# Substitutions at the Interface of a Minibinder for the Ribonuclease VapC

The target was the ribonuclease VapC from *Bifidobacterium*, a member of a family known as the toxin halves of bacterial toxin–antitoxin pairs. All structures and outcomes described here were computed, and none was measured in a laboratory.

Target sequence: MNGGADARRYLLDTNVLSEAMKRDCDPHVLDFLQSLDLPQAFISTISVTELLHGIERLPDGKRRRQLEQALEHLLATFGSRILPFDLPASLNCAAMLAMRERNGRPTAFADAQIAATAKANACVVATRNIKDFEGAGVQLVDPWDF

Starting design: MSEEDKAYERARKKFREIAKRVFSKYREELKKRKMTKEERRRLLSKIFNEMVNEIEKILGYFEDLGIDESTFNLLPILVFWEVRDELNKE

Predicted complex (target, then binder):
Amino acid sequence: MNGGADARRYLLDTNVLSEAMKRDCDPHVLDFLQSLDLPQAFISTISVTELLHGIERLPDGKRRRQLEQALEHLLATFGSRILPFDLPASLNCAAMLAMRERNGRPTAFADAQIAATAKANACVVATRNIKDFEGAGVQLVDPWDF
Amino acid sequence: MSEEDKAYERARKKFREIAKRVFSKYREELKKRKMTKEERRRLLSKIFNEMVNEIEKILGYFEDLGIDESTFNLLPILVFWEVRDELNKE
């Protein structure tokens, strides 16, 4: 039987996906991404919003249309592994925000939403910003250290 | 379908062809149950690197068609995952 480590579910933070779109993507991030089986890879609707927002800001033209096709492809690839910010995630999010505030380390709302979504779905959060998620009750991995 | 749409679809189709070919070379090794976690990771990295090397040989053709470079980074990862998943289901 493959152990729990082999069955890990990873919620990919927006910065991991954005890095994969860069001309000079960090090779550690690429190694991390290619090491995953597709059923292990998840993204948040928060990340979809952030990616689409970046595309929507581009002028009409060839580049924008190509990025729209790439995003459409990404959405189709992930399918049901695109996780919503739903009621269970909202409950986790409220607790996380309050806890971080009590500890003097308030969290940006989008980061809290991503972490809370991961917690509700038993996902490890893959992110560059480890310290922004510490103490949130979710496991973390930094793909840049892979 | 615009010329840009056709270029993206040609790239996707070609990258999938490359991915399937490279994966088929290592299919039996990927099925071994005794493979350690580290050995599996190294094999997948090898497969991905072969894919990228093959893609780089045709990259100029698609760049001349005006395909954005971010597409060339994201598209290989998506194709790699899709083909790997398809083979796991067979």

The starting design was a 90-residue, three-helix minibinder. Its helix 3 made the most contacts. There, W81 lay against the target's L33, L38 and F78, L74 and L78 covered M21, A70, H73, L74 and T77, and N73 hydrogen-bonded to the backbone of K22 and R23. E82 reached H73 and T77, while R84 paired with D37. Helix 1 met the target's K62, R65, Q69, A70 and H73 through E4, D5, Y8 and R12. Helix 2 contributed R40, R41 and F48 near D37, S35 and Q34, and D68, in the loop before helix 3, formed a salt bridge with R63.

Each variant below is compared with the parent, the best design so far.

## 1. W81L and D85I

Both substitutions fell near the end of helix 3. In the parent, W81 packed on L33, L38 and F78 of the target and hydrogen-bonded to the backbone of L33, while D85 packed on L38. Together, W81L and D85I were predicted to strongly disfavor complex formation, and the parent was kept. The model settled on no reliable placement for either new side chain. A likely factor is that leucine is smaller than tryptophan and has no side-chain group to hydrogen-bond, but the pair was not separated.

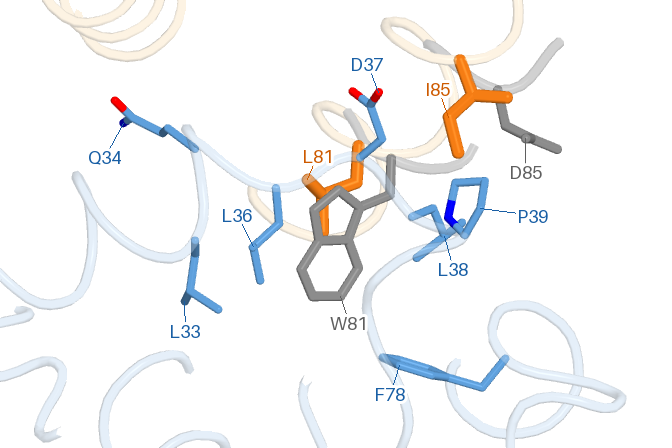
Close-up of W81L and D85I near target residues L33, L38 and F78, with the old side chains in gray, the new ones in orange and the target's residues in blue. These views use one predicted model apiece and draw its polar contacts as dashes; the text counts only contacts that most of the models share.

## 2. N73R and L78H

N73, on helix 3, hydrogen-bonded to the backbone of the target's K22 and R23. L78, further along the helix, packed on H73, L74 and T77. The paired substitutions weakened predicted binding by a large margin, so the parent stayed. Neither new residue could be placed dependably. Arginine would bring positive charge towards two basic target residues, and histidine is more polar than leucine; either change may have contributed.

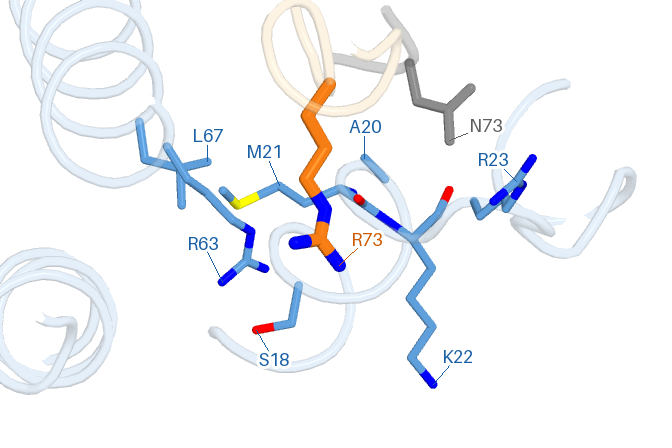
Close-up of N73R near target residues M21, K22, R23 and R63, with the variant laid onto the earlier design's pose.

## 3. R40W and N88Q

R40, on helix 2, formed a salt bridge with the target's D37. N88, near the end of helix 3, made only slight contact with the same aspartate. Carrying R40W and N88Q, the binder formed a modelled interaction about as strong as the parent's, and the parent was retained. W40 packed on N2 instead, while Q88 hydrogen-bonded to D37 and packed on M1. The new contact from Q88 may have offset the lost salt bridge, since glutamine can still hydrogen-bond to an aspartate.

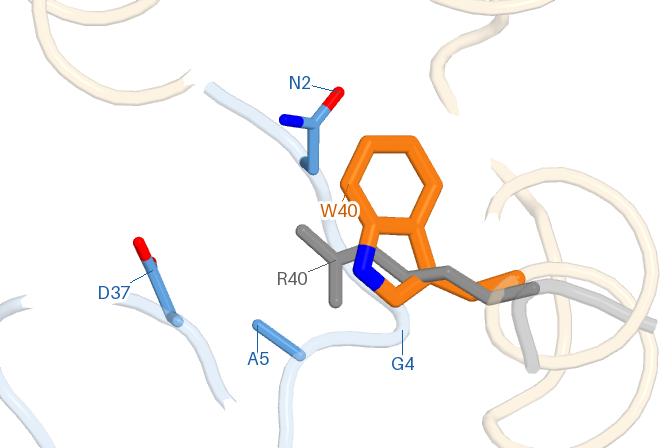
Close-up of R40W near target residues N2, G4, A5 and D37.

## 4. D68S and E82D

D68, in the loop before helix 3, formed a salt bridge with the target's R63, and its backbone hydrogen-bonded to Q66. E82, on helix 3, hydrogen-bonded to H73 and T77 and packed on both. Here D68S and E82D lowered predicted binding sharply, and the parent stood. The new side chains had no trustworthy position. Serine carries no charge to pair with R63, and aspartate is shorter than glutamate, so either substitution could have cost contacts.

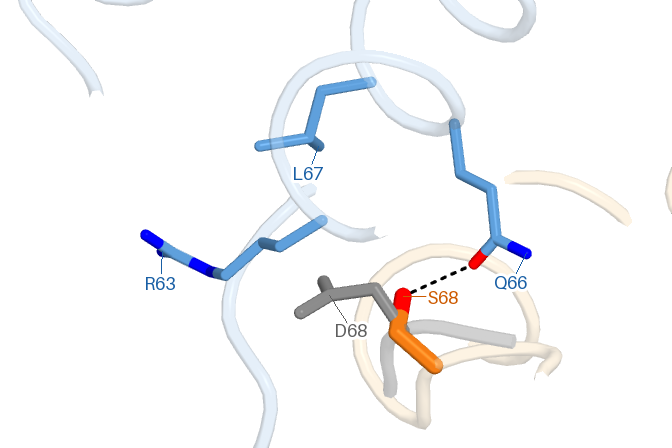
Close-up of D68S near target residues R63, Q66 and L67.

## 5. L44N and S45P

These neighbors on helix 2 sat at the edge of the interface: L44 grazed the target's Q34, and S45 lightly touched D31 and Q34. Following L44N and S45P, predicted binding was essentially unaltered, and the parent was kept. N44 still only grazed Q34, whereas P45 packed on it; R41 lost its packing on S35. With so little contact at either position beforehand, there was probably little to lose.

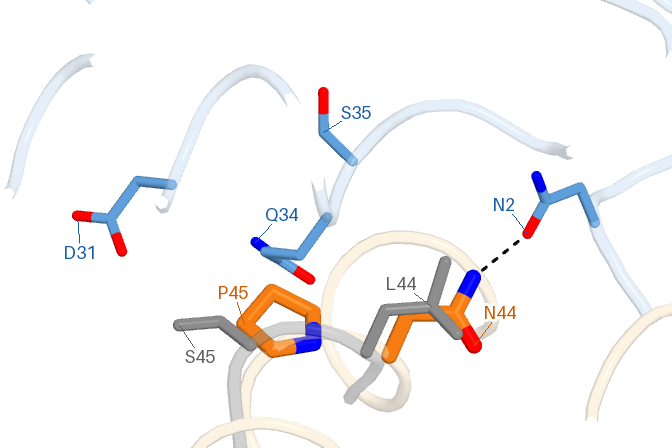
Close-up of S45P and L44N near target residues D31, Q34 and S35.

## 6. I77F and E82V

I77, on helix 3, packed on the target's L33. E82 hydrogen-bonded to H73 and T77. The combination of I77F and E82V was predicted to disfavor complex formation, and the parent remained in place. F77 packed on both L33 and Q34, but V82 made only faint contact with L38 and T77. W81 also lost its hydrogen bond to the backbone of L33. A plausible reason is that valine's nonpolar side chain could not replace the glutamate's hydrogen bonds, although I77F was not tested alone.

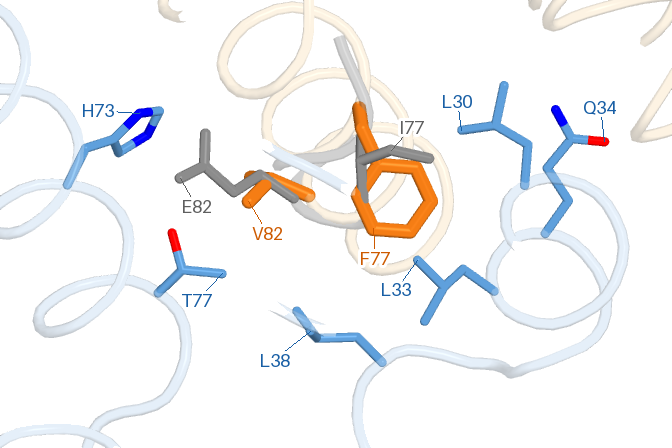
Close-up of I77F and E82V near target residues L33, Q34, H73 and T77.

## 7. L65M

L65, at the end of helix 2, had no lasting contact with the target. L65M had almost no effect on predicted binding, and the parent was retained. M65 made no lasting contact either, though T71 now packed on Q66. Exchanging one nonpolar residue for another away from the target would be expected to change little.

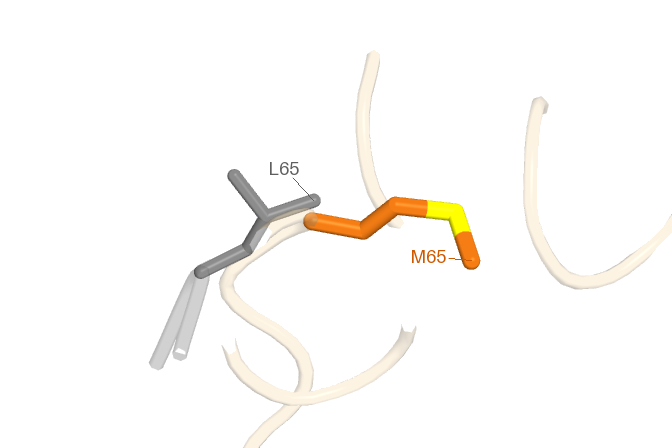
Close-up of L65M, with the old binder laid onto the new pose and no target residue close enough to be drawn.

## 8. K37N and W81I

K37, on helix 2, lay lightly against the target's A5 and D6. W81 packed on L33, L38 and F78 and hydrogen-bonded to the backbone of L33. Carrying K37N and W81I, the binder formed a predicted interaction far weaker than the parent's, so the parent stayed. Neither replacement was placed with any certainty. Isoleucine lacks tryptophan's aromatic ring and polar group, which probably mattered more than the light contact at K37.

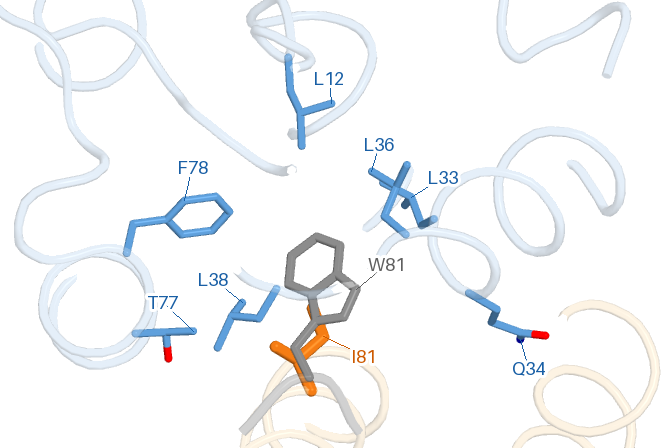
Close-up of W81I near target residues L33, L36, L38 and F78.

## 9. R41V and N73E

R41, on helix 2, packed on the target's S35 and F146. N73 hydrogen-bonded to the backbone of K22 and R23. Here R41V and N73E lowered predicted binding greatly, and the parent was kept. V41 still packed on F146. E73 packed on M21, K22 and R23 and formed a salt bridge with R63, yet N73's backbone hydrogen bonds were gone. The added charge pairing apparently did not compensate for the combined changes.

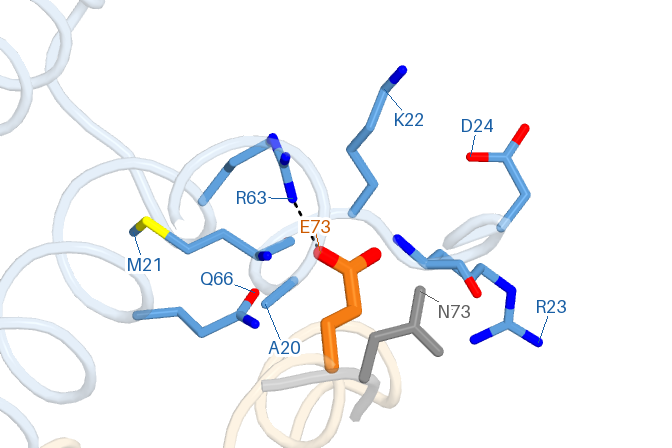
Close-up of N73E near target residues M21, K22, R23 and R63.

## 10. S70A and W81L

S70, at the start of helix 3, made slight contact with the target's M21 and L67. W81 held its place against L33, L38 and F78. Following S70A and W81L, predicted binding was reduced, and the parent stood. A70 touched M21, R63 and L67 lightly, while L81 kept only its packing on L38. The smaller leucine probably left part of the tryptophan's contact surface unfilled.

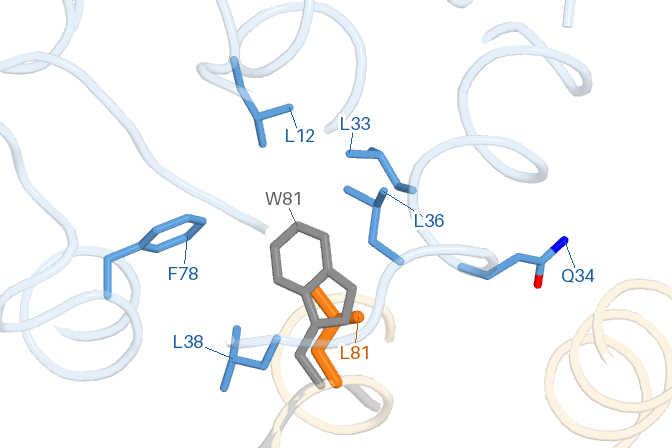
Close-up of W81L near target residues L33, Q34, L38 and F78.

## 11. L75R and N88T

L75, on helix 3, grazed the target's H73, and N88 grazed D37. L75R and N88T together were predicted to disfavor complex formation, and the parent was retained. R75 touched Q66, Q69, A70 and H73, but only lightly, and T88 had no lasting contact. D68 lost its salt bridge with R63, while N73 gained packing on L30. These mixed changes do not clearly explain the result.

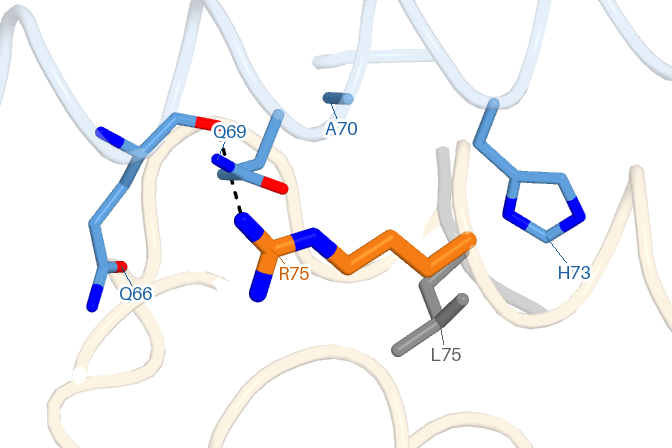
Close-up of L75R near target residues Q66, Q69, A70 and H73.

## 12. S70A

This variant carried S70A alone, at the position where serine lightly touched the target's M21 and L67. S70A improved predicted binding and became the new parent. A70 made the same light contacts. Nearby, N73 packed on M21 and hydrogen-bonded to its backbone, but lost its bond to the backbone of R23. A small nonpolar side chain may simply suit the neighborhood of M21 and L67 better. Compared with variant 10, this result points to W81L as the damaging change in that pair.

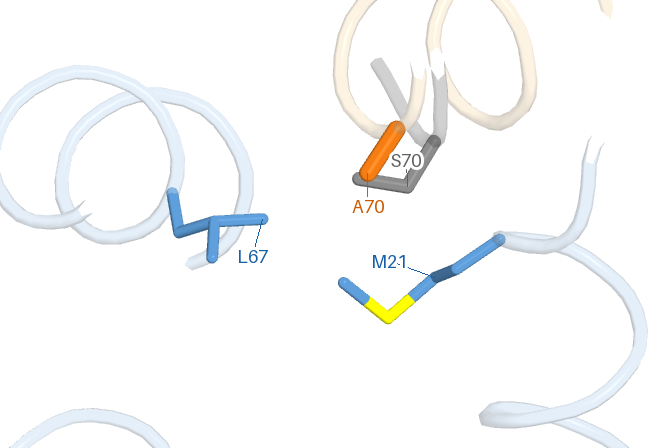
Close-up of S70A near target residues M21 and L67.

## 13. S45K and F48Y

On helix 2, S45 now hydrogen-bonded to the target's D31, and F48 packed on Q34. Carrying S45K and F48Y, the binder formed a predicted interaction stronger than the parent's, and this variant became the parent. K45 formed a salt bridge with D31, and Y48 packed on L30 as well as Q34. Lysine's positive charge suits D31, a likely contributor, although the two substitutions were not separated.

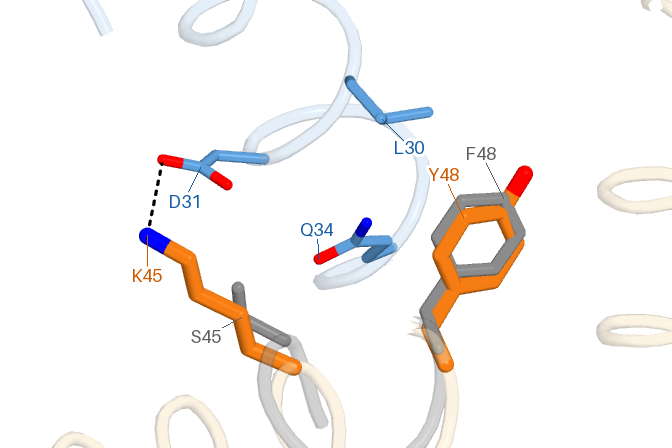
Close-up of S45K and F48Y near target residues L30, D31 and Q34.

## 14. Y48K and I67V

Y48 packed on the target's L30 and Q34, and I67, in the loop before helix 3, grazed Q66. Here Y48K and I67V lowered predicted binding, and the parent was kept. K48 formed a salt bridge with D31 and still packed on Q34, but lost L30; V67 grazed Q66 as before. With K45 already paired with D31, a second lysine may have added little to offset the lost aromatic ring.

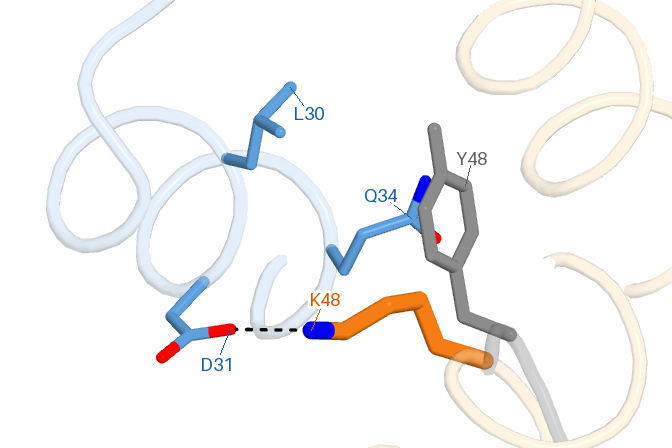
Close-up of Y48K near target residues L30, D31 and Q34.

## 15. E9N and T71I

E9, on helix 1, had no lasting target contact, while T71, on helix 3, packed on A70 of the target. Following E9N and T71I, predicted binding was enhanced, and this variant became the parent. N9 hydrogen-bonded to Q69, and I71 packed on Q66. E4 also gained packing on R65 and a backbone hydrogen bond to Q66. The new polar contact at N9 may have helped, but the share owed to each substitution is unknown.

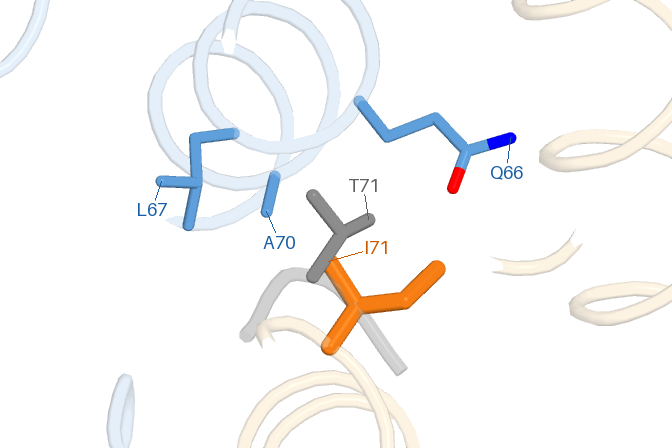
Close-up of T71I near target residues Q66, L67 and A70.

## 16. E69Q and L78A

E69, at the start of helix 3, formed a salt bridge with the target's R23, and L78 packed on H73 and L74. E69Q and L78A were predicted to strongly disfavor complex formation, so the parent stayed. Q69 of the binder barely reached R23, and A78 only brushed H73 and L74. Lost charge and lost nonpolar bulk are both plausible causes.

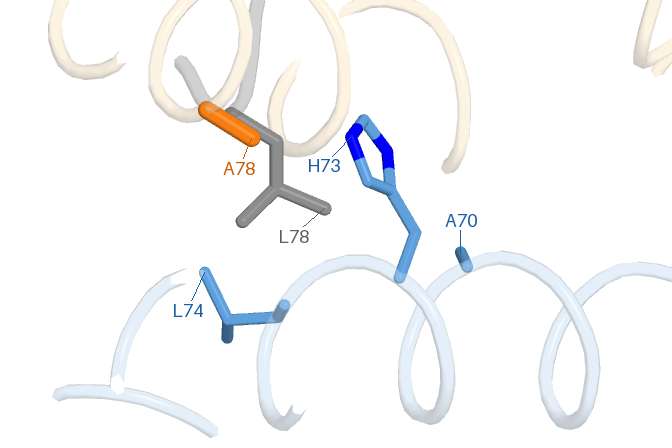
Close-up of L78A near target residues A70, H73 and L74.

## 17. E69A and L74M

E69 again paired with the target's R23. L74, on helix 3, packed on A20, M21 and A70, with a backbone-to-backbone hydrogen bond to A20. E69A and L74M weakened predicted binding, and the parent was retained. A69 made faint contact with R23, while M74 packed on A20, M21 and L74 of the target. Alanine cannot pair with R23's charge, a likely part of the loss.

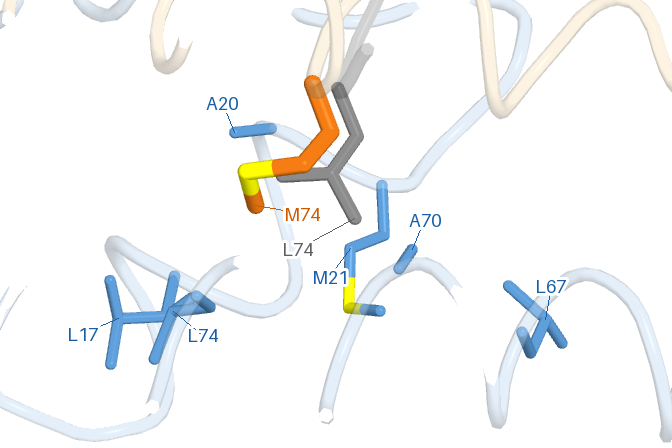
Close-up of L74M near target residues A20, M21, A70 and L74.

## 18. R41N and F80Y

R41, on helix 2, packed on the target's F146, and F80, on helix 3, packed on Q34. Carrying R41N and F80Y, the binder formed a predicted interaction stronger than the parent's, and the variant was carried forward. N41 only grazed Q34. Y80 kept its packing there and added hydrogen bonds to Q34's side chain and backbone. Tyrosine's hydroxyl, absent from phenylalanine, probably made those bonds possible.

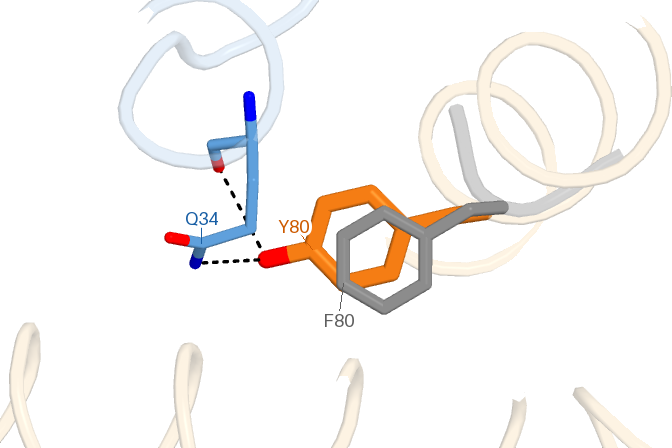
Close-up of F80Y near target residue Q34.

## Final design

The last variant was the overall best, predicted to bind far better than the starting design. It carried E9N, R41N, S45K, F48Y, S70A, T71I and F80Y.

Final sequence: MSEEDKAYNRARKKFREIAKRVFSKYREELKKRKMTKEERNRLLKKIYNEMVNEIEKILGYFEDLGIDEAIFNLLPILVYWEVRDELNKE

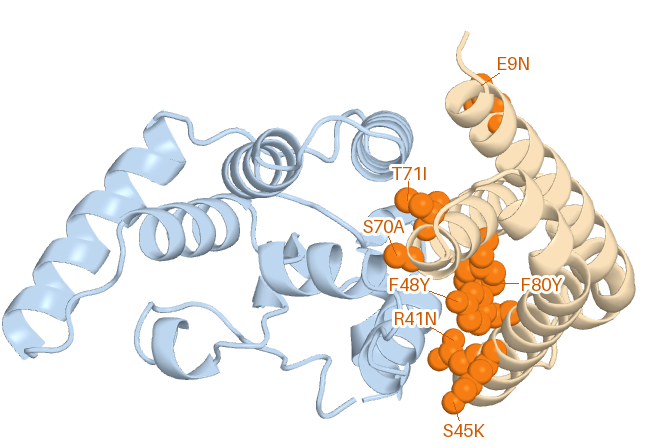
The whole final complex, with the target in pale blue, the binder in pale orange and the side chains that differ from the start as orange spheres.

## What this target wants from a binder

The predictions favor a third helix that carries most of the interface. Position 81 should hold a tryptophan against L33, L38 and F78: every variant with leucine or isoleucine there fared worse, and the S70A comparison isolates the cost of leucine. Position 78 appears to need leucine's nonpolar bulk near H73, L74 and T77, and position 73 an asparagine that can bond to the backbone around K22 and R23. Both lessons come from paired substitutions.

Acidic residues appear to suit the target's basic patches, with D68 facing R63 and E69 facing R23, while E82 serves H73 and T77. Replacements at these positions always lowered predicted binding, but never alone. Charge by itself was not enough, as N73E showed.

Around Q34 and D31, the predictions favor tyrosine at positions 48 and 80 and lysine at position 45, though these gains also came in pairs. Alanine at position 70 has the clearest support, having been tested alone. Positions 41, 44 and 65 seem more tolerant. The main things to avoid are shrinking W81, removing the acidic partners of R63 and R23, and trading the aromatic ring at position 48 for a second lysine beside K45.